# Tuning a minibinder against Porphyromonas structural protein P5

The surface in question on P5, a structural protein from Porphyromonas, is a patch of helices and loops where charged side chains mingle with aromatic and aliphatic ones. Our binder is a helical miniprotein of 94 residues.

Target sequence, possibly a single domain of P5: MMTPLGLRRNNPGNLRYSPRNQWRGSTYRSGAFEQFSTMAYGYRALLITLRTYMQKYRLTTVGDLVTRWAPPEDHNDTEAYVCFVERKTGFHRWQELRCDKPTLIALASAISHQENGVPAVLSEVEEGWKLI

Starting binder: MKNLSEDQKERLIRALGNVEQYLKDQIKEQGKISKKDKKKFEKIFDYLKEIKSKNNAEEILKIVEKIIKLFKELGFSEEDASILRAHLKSIINE

Backbone model:
């Protein structure tokens, strides 16, 4: 039985490495994707990324956030991803979202589930939140 | 009444792009679309493009209402139409 690569890297959002990001808990060595020492650090990075998208880039709906996360230009099935996040969160794709804890945890959980093919463990997501 | 800021315009264009992509996917999902409905979709796409060339909030809101009307005529739910209207208006009125 194989654990998904993102979870083996403690990187539930499959965040790509960038030298401009100095993520707390990063153990990155090589390749396209970040790696973290714990799942809590991985969820922290995912939650902060989502918060930055909402606050700095004003991506305030599921549609906007998922399109940025998995753009169709990168050959993603963005529509399927949006539908998945709508189903898992109960947020409509055009609903204006508040940038608050319950919303960010719901979004991170849905994205983690889509990226890794298994449900997020809520306690791990919440441990990531505590590290913000 | 007022012109949109550069930031509002960028956010609006992004939102309109997402609406356009959603509608294209809906067209693909339906497979068989009547000539009448296809023309209504095309009219919505024209309105989305027209908004991109406008800066006046009141003019843009009038076009938004035309889009919402066609959206309902195409059979999208009143709830979905209401949510879309609120989303676009929140950008325009900020």
């Amino acid at each position: 039985m194989m654990t998904p690569l993102g979870l083996r890297r403690n990187n539930p959002g499959n965040l790509r490495y960038s030298p401009r990001n100095q993520w707390r808990g990063s153990t990155y060595r090589s390749g396209a994707f970040e790696q973290f020492s714990t799942m809590a650090y991985g969820y922290r990075a995912l939650l902060i990324t989502l918060r930055t998208y909402m606050q700095k880039y004003r991506l305030t709906t599921v549609g906007d956030l998922v399109t940025r996360w998995a753009p169709p230009e990168d050959h993603n099935d963005t529509e399927a991803y949006v539908c998945f996040v709508e189903r898992k969160t109960g947020f409509h794709r055009w609903q204006e979202l508040r940038c608050d804890k319950p919303t960010l945890i719901a979004l991170a959980s849905a994205i983690s589930h889509q990226e890794n093919g298994v449900p997020a463990v809520l306690s791990e997501v919440e441990e990531g939140w505590k590290l913000i | 009444m007022k012109n949109l800021s550069e930031d509002q315009k960028e956010r609006l264009i992004r939102a309109l792009g997402n609406v356009e992509q959603y509608l294209k996917d809906q067209i693909k999902e339906q497979g068989k679309i009547s000539k009448k409905d296809k023309k209504k979709f095309e009219k919505i796409f024209d309105y989305l493009k027209e908004i991109k060339s406008k800066n006046n909030a009141e003019e843009i809101l009038k076009i938004v209402e035309k889009i919402i009307k066609l959206f309902k005529e195409l059979g999208f739910s009143e709830e979905d139409a209401s949510i879309l209207r609120a989303h676009l208006k929140s950008i325009i009125n900020e």

The target's helices contribute Tyr57, Gly63, Asp64, Thr67, Arg68, Thr78, Glu79 and Val82 to the patch, while its loops supply Arg58 through Thr61 and His92 through Glu96. Every structure here is computed, as is every rise, fall or tie, and nothing is measured.

Each mutant is built on, and compared with, the reference, meaning the leading design at that point. The first reference is the starting binder, which cannot be placed reliably on the target.

## 1. R11W

Problem: What happens when tryptophan replaces Arg11 in the binder's first helix?

Solution: Predicted affinity decreases. A flexible cation becomes a bulky aromatic, but neither version docks convincingly, so no contact explains the drop.

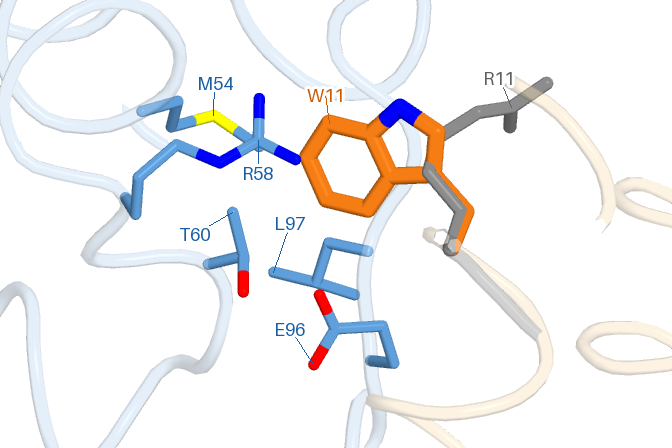
R11W near target Met54, Arg58, Thr60, Glu96 and Leu97, with the old binder laid onto the new pose, the old side chain gray, the new one orange and target residues blue. In every panel, a dashed line is a polar contact in that particular model; only those that persist from model to model count as bonds in the text.

## 2. Y22R

Problem: How does arginine fare in place of Tyr22, further along that helix?

Solution: The mutant comes out behind in the prediction. It trades a ring for a positive charge, and its placement remains too uncertain to say why that hurts.

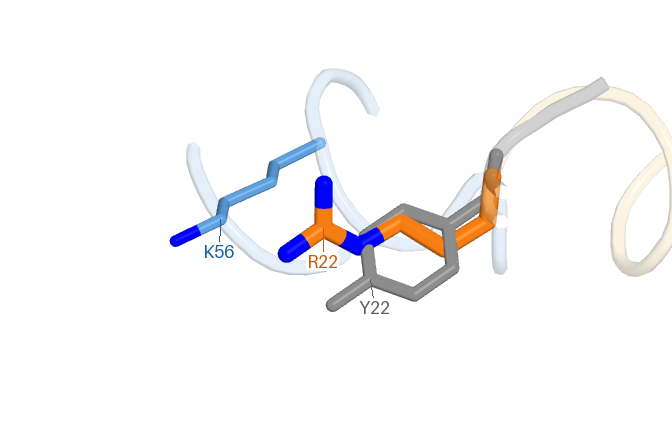
Y22R near target Lys56, with the old binder laid onto the new pose.

## 3. R14M+L84Y

Problem: What about methionine at binder position 14 in helix 1, with tyrosine at 84 in helix 4?

Solution: Predicted affinity falls. One substitution removes a charge and the other enlarges a hydrophobic side chain. With no dependable pose, neither can be singled out.

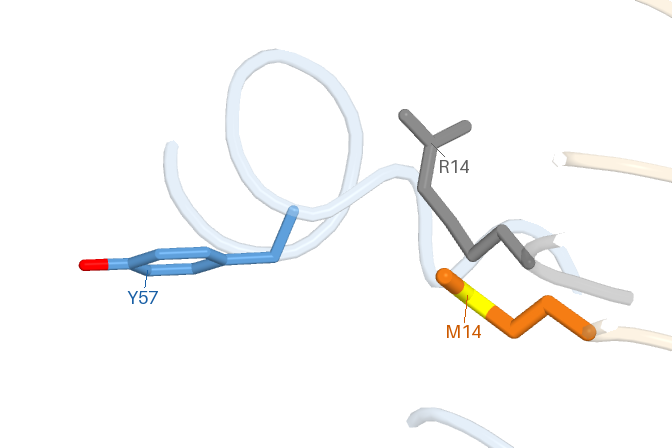
R14M near target Tyr57, with the old binder laid onto the new pose.

## 4. R14Q+Y22W

Problem: How do a neutral amide at 14 and a larger ring at 22 combine in helix 1?

Solution: This pair also trails in the prediction. The binder still has no settled position, leaving the cause open.

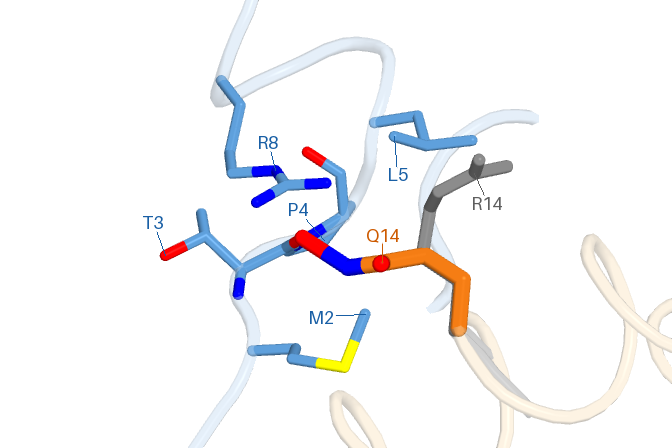
R14Q near target Met2, Thr3, Pro4, Leu5 and Arg8, with the old binder laid onto the new pose.

## 5. R11D+D80F

Problem: What follows from reversing the charge at binder position 11 while making Asp80, in helix 4, aromatic?

Solution: Predicted affinity goes down. Docking is unreliable before and after, so there are no contacts to interpret.

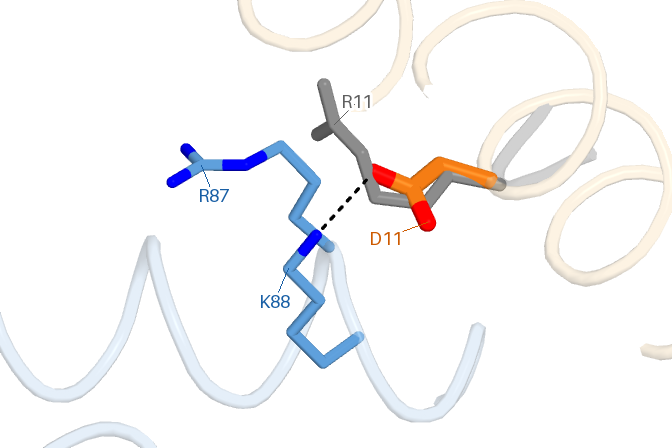
R11D near target Arg87 and Lys88, with the old binder laid onto the new pose.

## 6. S90E

Problem: Does glutamate in place of Ser90, late in helix 4, make a difference?

Solution: The prediction is essentially level. The added charge leaves the pose unresolved, and the starting binder remains the reference.

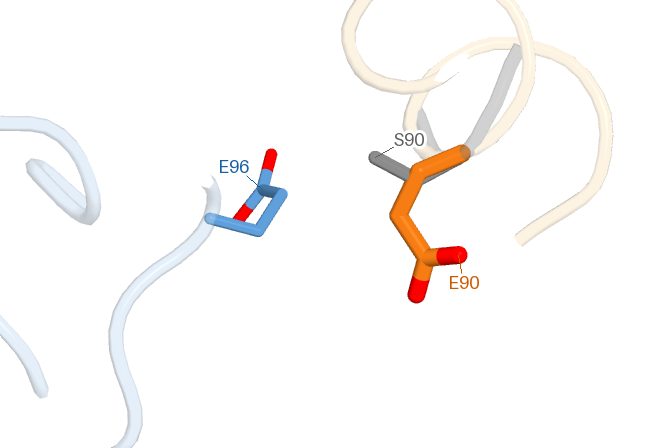
S90E near target Glu96.

## 7. I83L

Problem: What does exchanging Ile83 for its isomer leucine do in helix 4?

Solution: Predicted affinity increases. A credible pose emerges, with the binder's Leu83 resting against target His92. Leucine branches further from the backbone than isoleucine and generally suits helices better, so either shape or helix stability may contribute. I83L joins the reference.

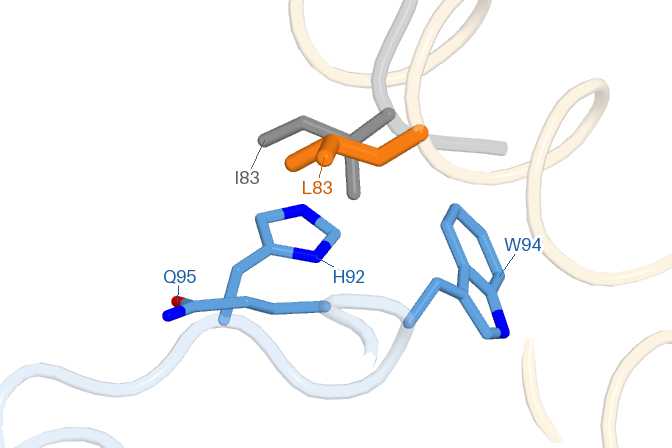
I83L near target His92, Trp94 and Gln95.

## 8. D80S

Problem: How does the binder respond to serine at position 80, one helical turn earlier?

Solution: It comes out ahead in the prediction. Serine hydrogen-bonds to target His92, just as aspartate does. Elsewhere, binder Arg14 gains contact with target Leu59, and binder Leu83 with target Trp94. A small, neutral side chain may let the surfaces settle together while preserving the bond. D80S is carried forward.

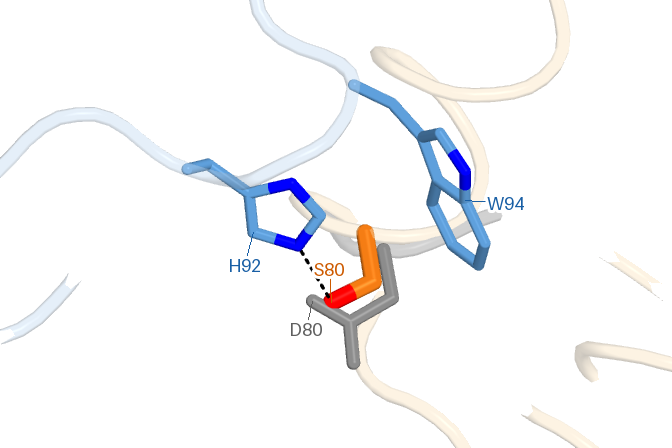
D80S near target His92 and Trp94.

## 9. F71I

Problem: What is the effect of replacing Phe71, in the binder's third helix, with isoleucine?

Solution: Predicted affinity decreases. Phenylalanine lies against target Trp94, whereas isoleucine makes no lasting contact with the target. Binder His87 loses touch with Trp94 too. Hydrophobicity alone seems insufficient here, and the ring's reach probably matters.

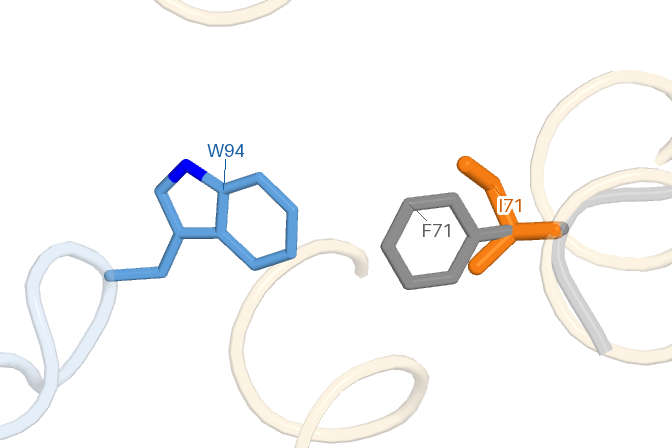
F71I near target Trp94.

## 10. S80I

Problem: How does isoleucine compare with serine at binder position 80?

Solution: The mutant falls behind in the prediction. Isoleucine touches target Trp94 but gives up the hydrogen bond to His92. Binder Arg14 gains target Thr67, while binder Asp7 loses its salt bridge to target Arg58. Since aspartate and serine both bond to His92, a polar partner appears more useful here than extra hydrophobic bulk.

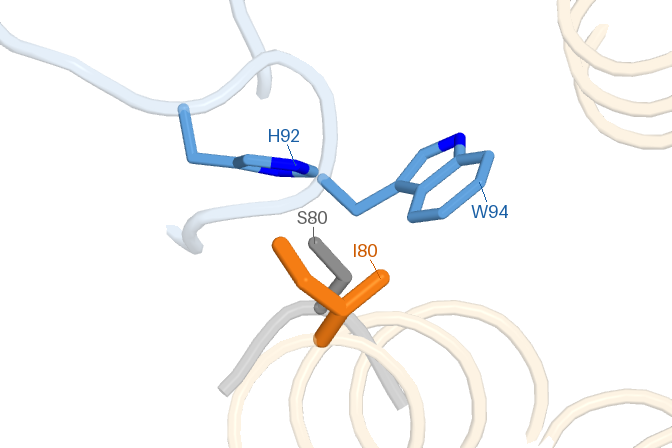
S80I near target His92 and Trp94.

## 11. Y22R+L83T

Problem: What happens with arginine at binder position 22 and threonine at 83?

Solution: Predicted affinity decreases sharply, and the binder can no longer be placed reliably. In the reference, Tyr22 lies against target Arg93 and Trp94, and Leu83 against His92, Trp94 and Gln95. The new arginine could repel Arg93, while threonine offers less nonpolar surface and branches near the backbone, like isoleucine. Y22R alone also lags in mutant 2, but the shares of this loss are unknown.

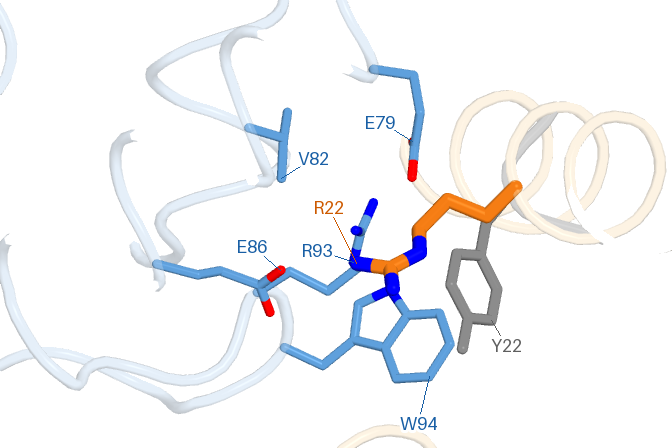
Y22R near target Glu79, Val82, Glu86, Arg93 and Trp94, with the mutant laid onto the earlier design's pose.

## 12. R11K+L83P

Problem: How do lysine at binder position 11 and proline at 83 fare together?

Solution: They come out far behind in the prediction, with no trustworthy pose. Lysine retains the positive charge that Arg11 holds close to target Arg58. Proline tends to break helices, and it replaces the leucine touching target His92, Trp94 and Gln95. That makes it the likelier cause, although this pair cannot prove it.

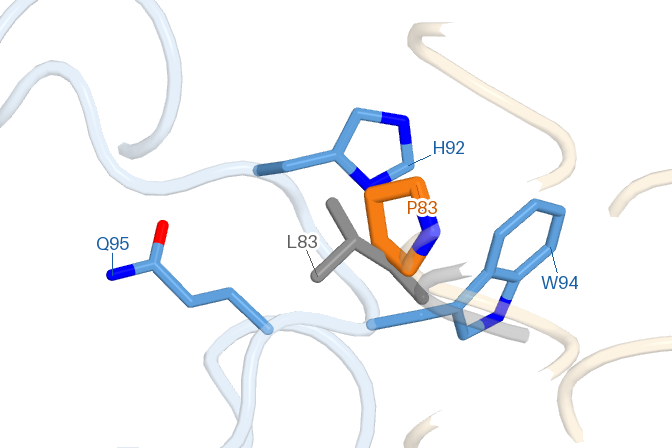
L83P near target His92, Trp94 and Gln95.

## 13. Q26Y

Problem: What does tyrosine do in place of Gln26 in helix 1?

Solution: Predicted affinity holds roughly steady. Neither side chain consistently reaches the target. Binder Asp7 loses its salt bridge to target Arg58, and binder Arg11 loses its close, like-charge approach to the same residue, changes that may offset each other. The reference keeps Gln26.

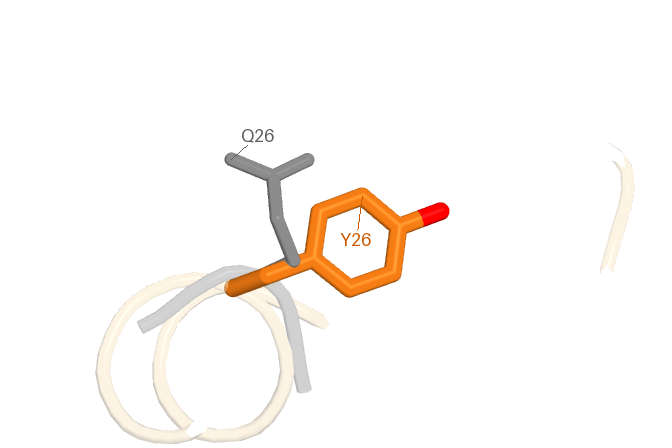
Q26Y, with no target residue close enough to be drawn.

## 14. D7E

Problem: Does lengthening Asp7 to glutamate, early in helix 1, matter?

Solution: The two designs about tie in the prediction. Aspartate forms a salt bridge with target Arg58, while glutamate finds no stable partner, suggesting that this bridge contributes little. The reference is unchanged.

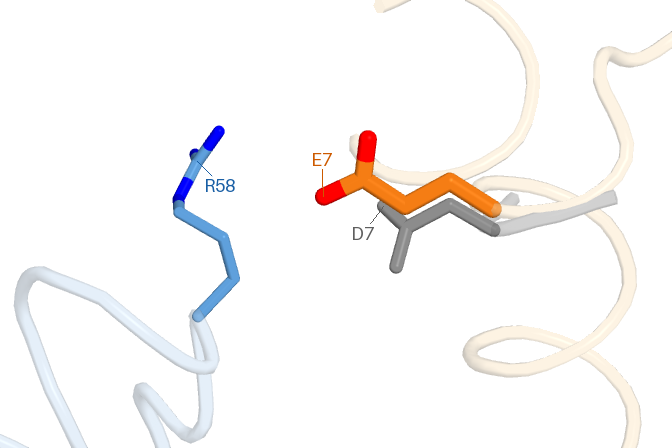
D7E near target Arg58.

## 15. S80M+L84D

Problem: What comes of methionine at 80 and aspartate at 84, both in the binder's fourth helix?

Solution: Predicted affinity drops steeply, and the pose becomes uncertain. Methionine lacks the hydroxyl of Ser80, the residue that hydrogen-bonds to target His92. Aspartate puts a charge where Leu84 meets target Trp94, and burying it would be costly. Either substitution, or both, could be responsible.

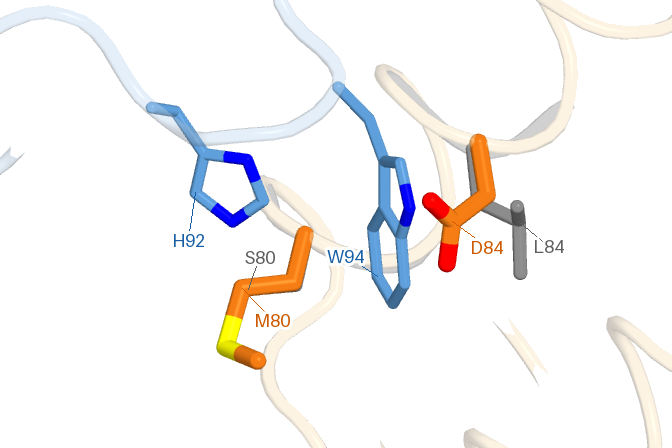
S80M+L84D near target His92 and Trp94, with the mutant laid onto the earlier design's pose.

## 16. R14M+L83Y

Problem: How does methionine at binder position 14 pair with tyrosine at 83?

Solution: Predicted affinity is little changed. Methionine keeps arginine's contact with target Leu59 and adds Asp64. Tyrosine meets the same target residues as leucine: His92, Trp94 and Gln95. Position 83 apparently has room for a ring, though opposing effects could be cancelling. Neither substitution is kept.

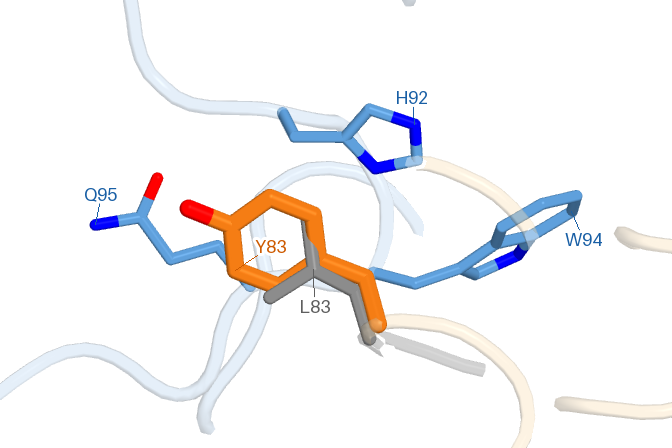
L83Y near target His92, Trp94 and Gln95.

## 17. Q21I+Y22F

Problem: What happens when neighbors Gln21 and Tyr22 in helix 1 become isoleucine and phenylalanine?

Solution: Predicted affinity increases substantially. Glutamine has no persistent target contact, but isoleucine nestles against target Thr78 and Glu79. Phenylalanine keeps tyrosine's contacts with target Arg93 and Trp94 while shedding the hydroxyl.

Binder Arg14 also gains target Thr67 and Arg68, despite the latter's like charge. Three binder residues give something up: Asp7 its salt bridge to target Arg58, Asn18 its hydrogen bond to Asp64, and Leu83 its contact with Gln95. Broader nonpolar contact plausibly outweighs these losses, but neither substitution can be credited alone. Both enter the reference.

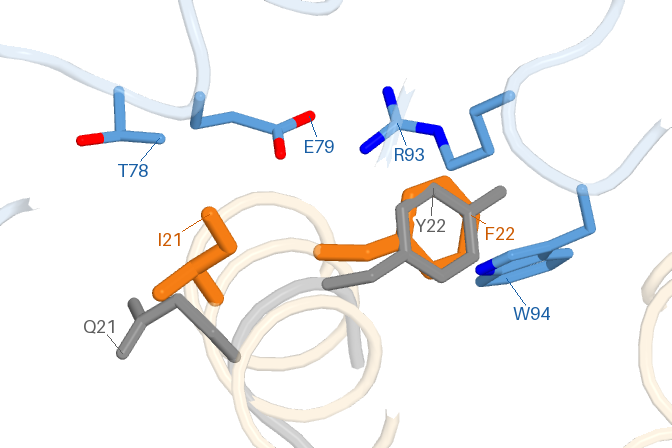
Q21I+Y22F near target Thr78, Glu79, Arg93 and Trp94.

## What this target wants from a binder

The best design overall is Q21I+Y22F+D80S+I83L. It comes out far ahead of the starting binder in the prediction, and its interface is modelled with confidence.

Final binder: MKNLSEDQKERLIRALGNVEIFLKDQIKEQGKISKKDKKKFEKIFDYLKEIKSKNNAEEILKIVEKIIKLFKELGFSEESASLLRAHLKSIINE

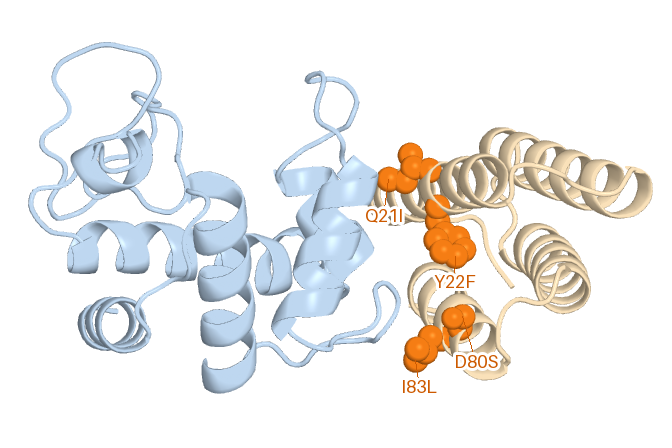
The whole final complex, with the target pale blue, the binder pale orange and side chains that differ from the start as orange spheres.

Above all, the predictions favor a hydrophobic cradle for target Trp94, formed by binder Val19, Phe22, Phe71, Leu83 and Leu84, with a hydrogen bond from Asn18. Position 71 prefers its ring to isoleucine. Position 83 prefers leucine to isoleucine and tolerates tyrosine, at least alongside R14M. Beside this cluster, the predictions favor a small, neutral hydrogen-bonding residue at binder position 80, facing target His92. They also favor the nonpolar pair Ile21 and Phe22, which spans target Thr78, Glu79, Arg93 and Trp94.

Polar contacts complete the modelled interface, though their individual value is not established. Binder His87 hydrogen-bonds to target Asp64 and Glu96, binder Ser90 to Glu96, and the binder's Glu94 forms a salt bridge with target Arg58. Like charges remain close where binder Arg11, Arg14 and Asp25 meet target Arg58, Arg68 and Glu79, respectively, but no mutant shows that removing them helps.

The predictions argue against arginine at binder position 22, isoleucine at 71 and a bulky nonpolar residue at 80. Threonine or proline at 83 and aspartate at 84 also look risky, with the caveat that each appears only in a double mutant.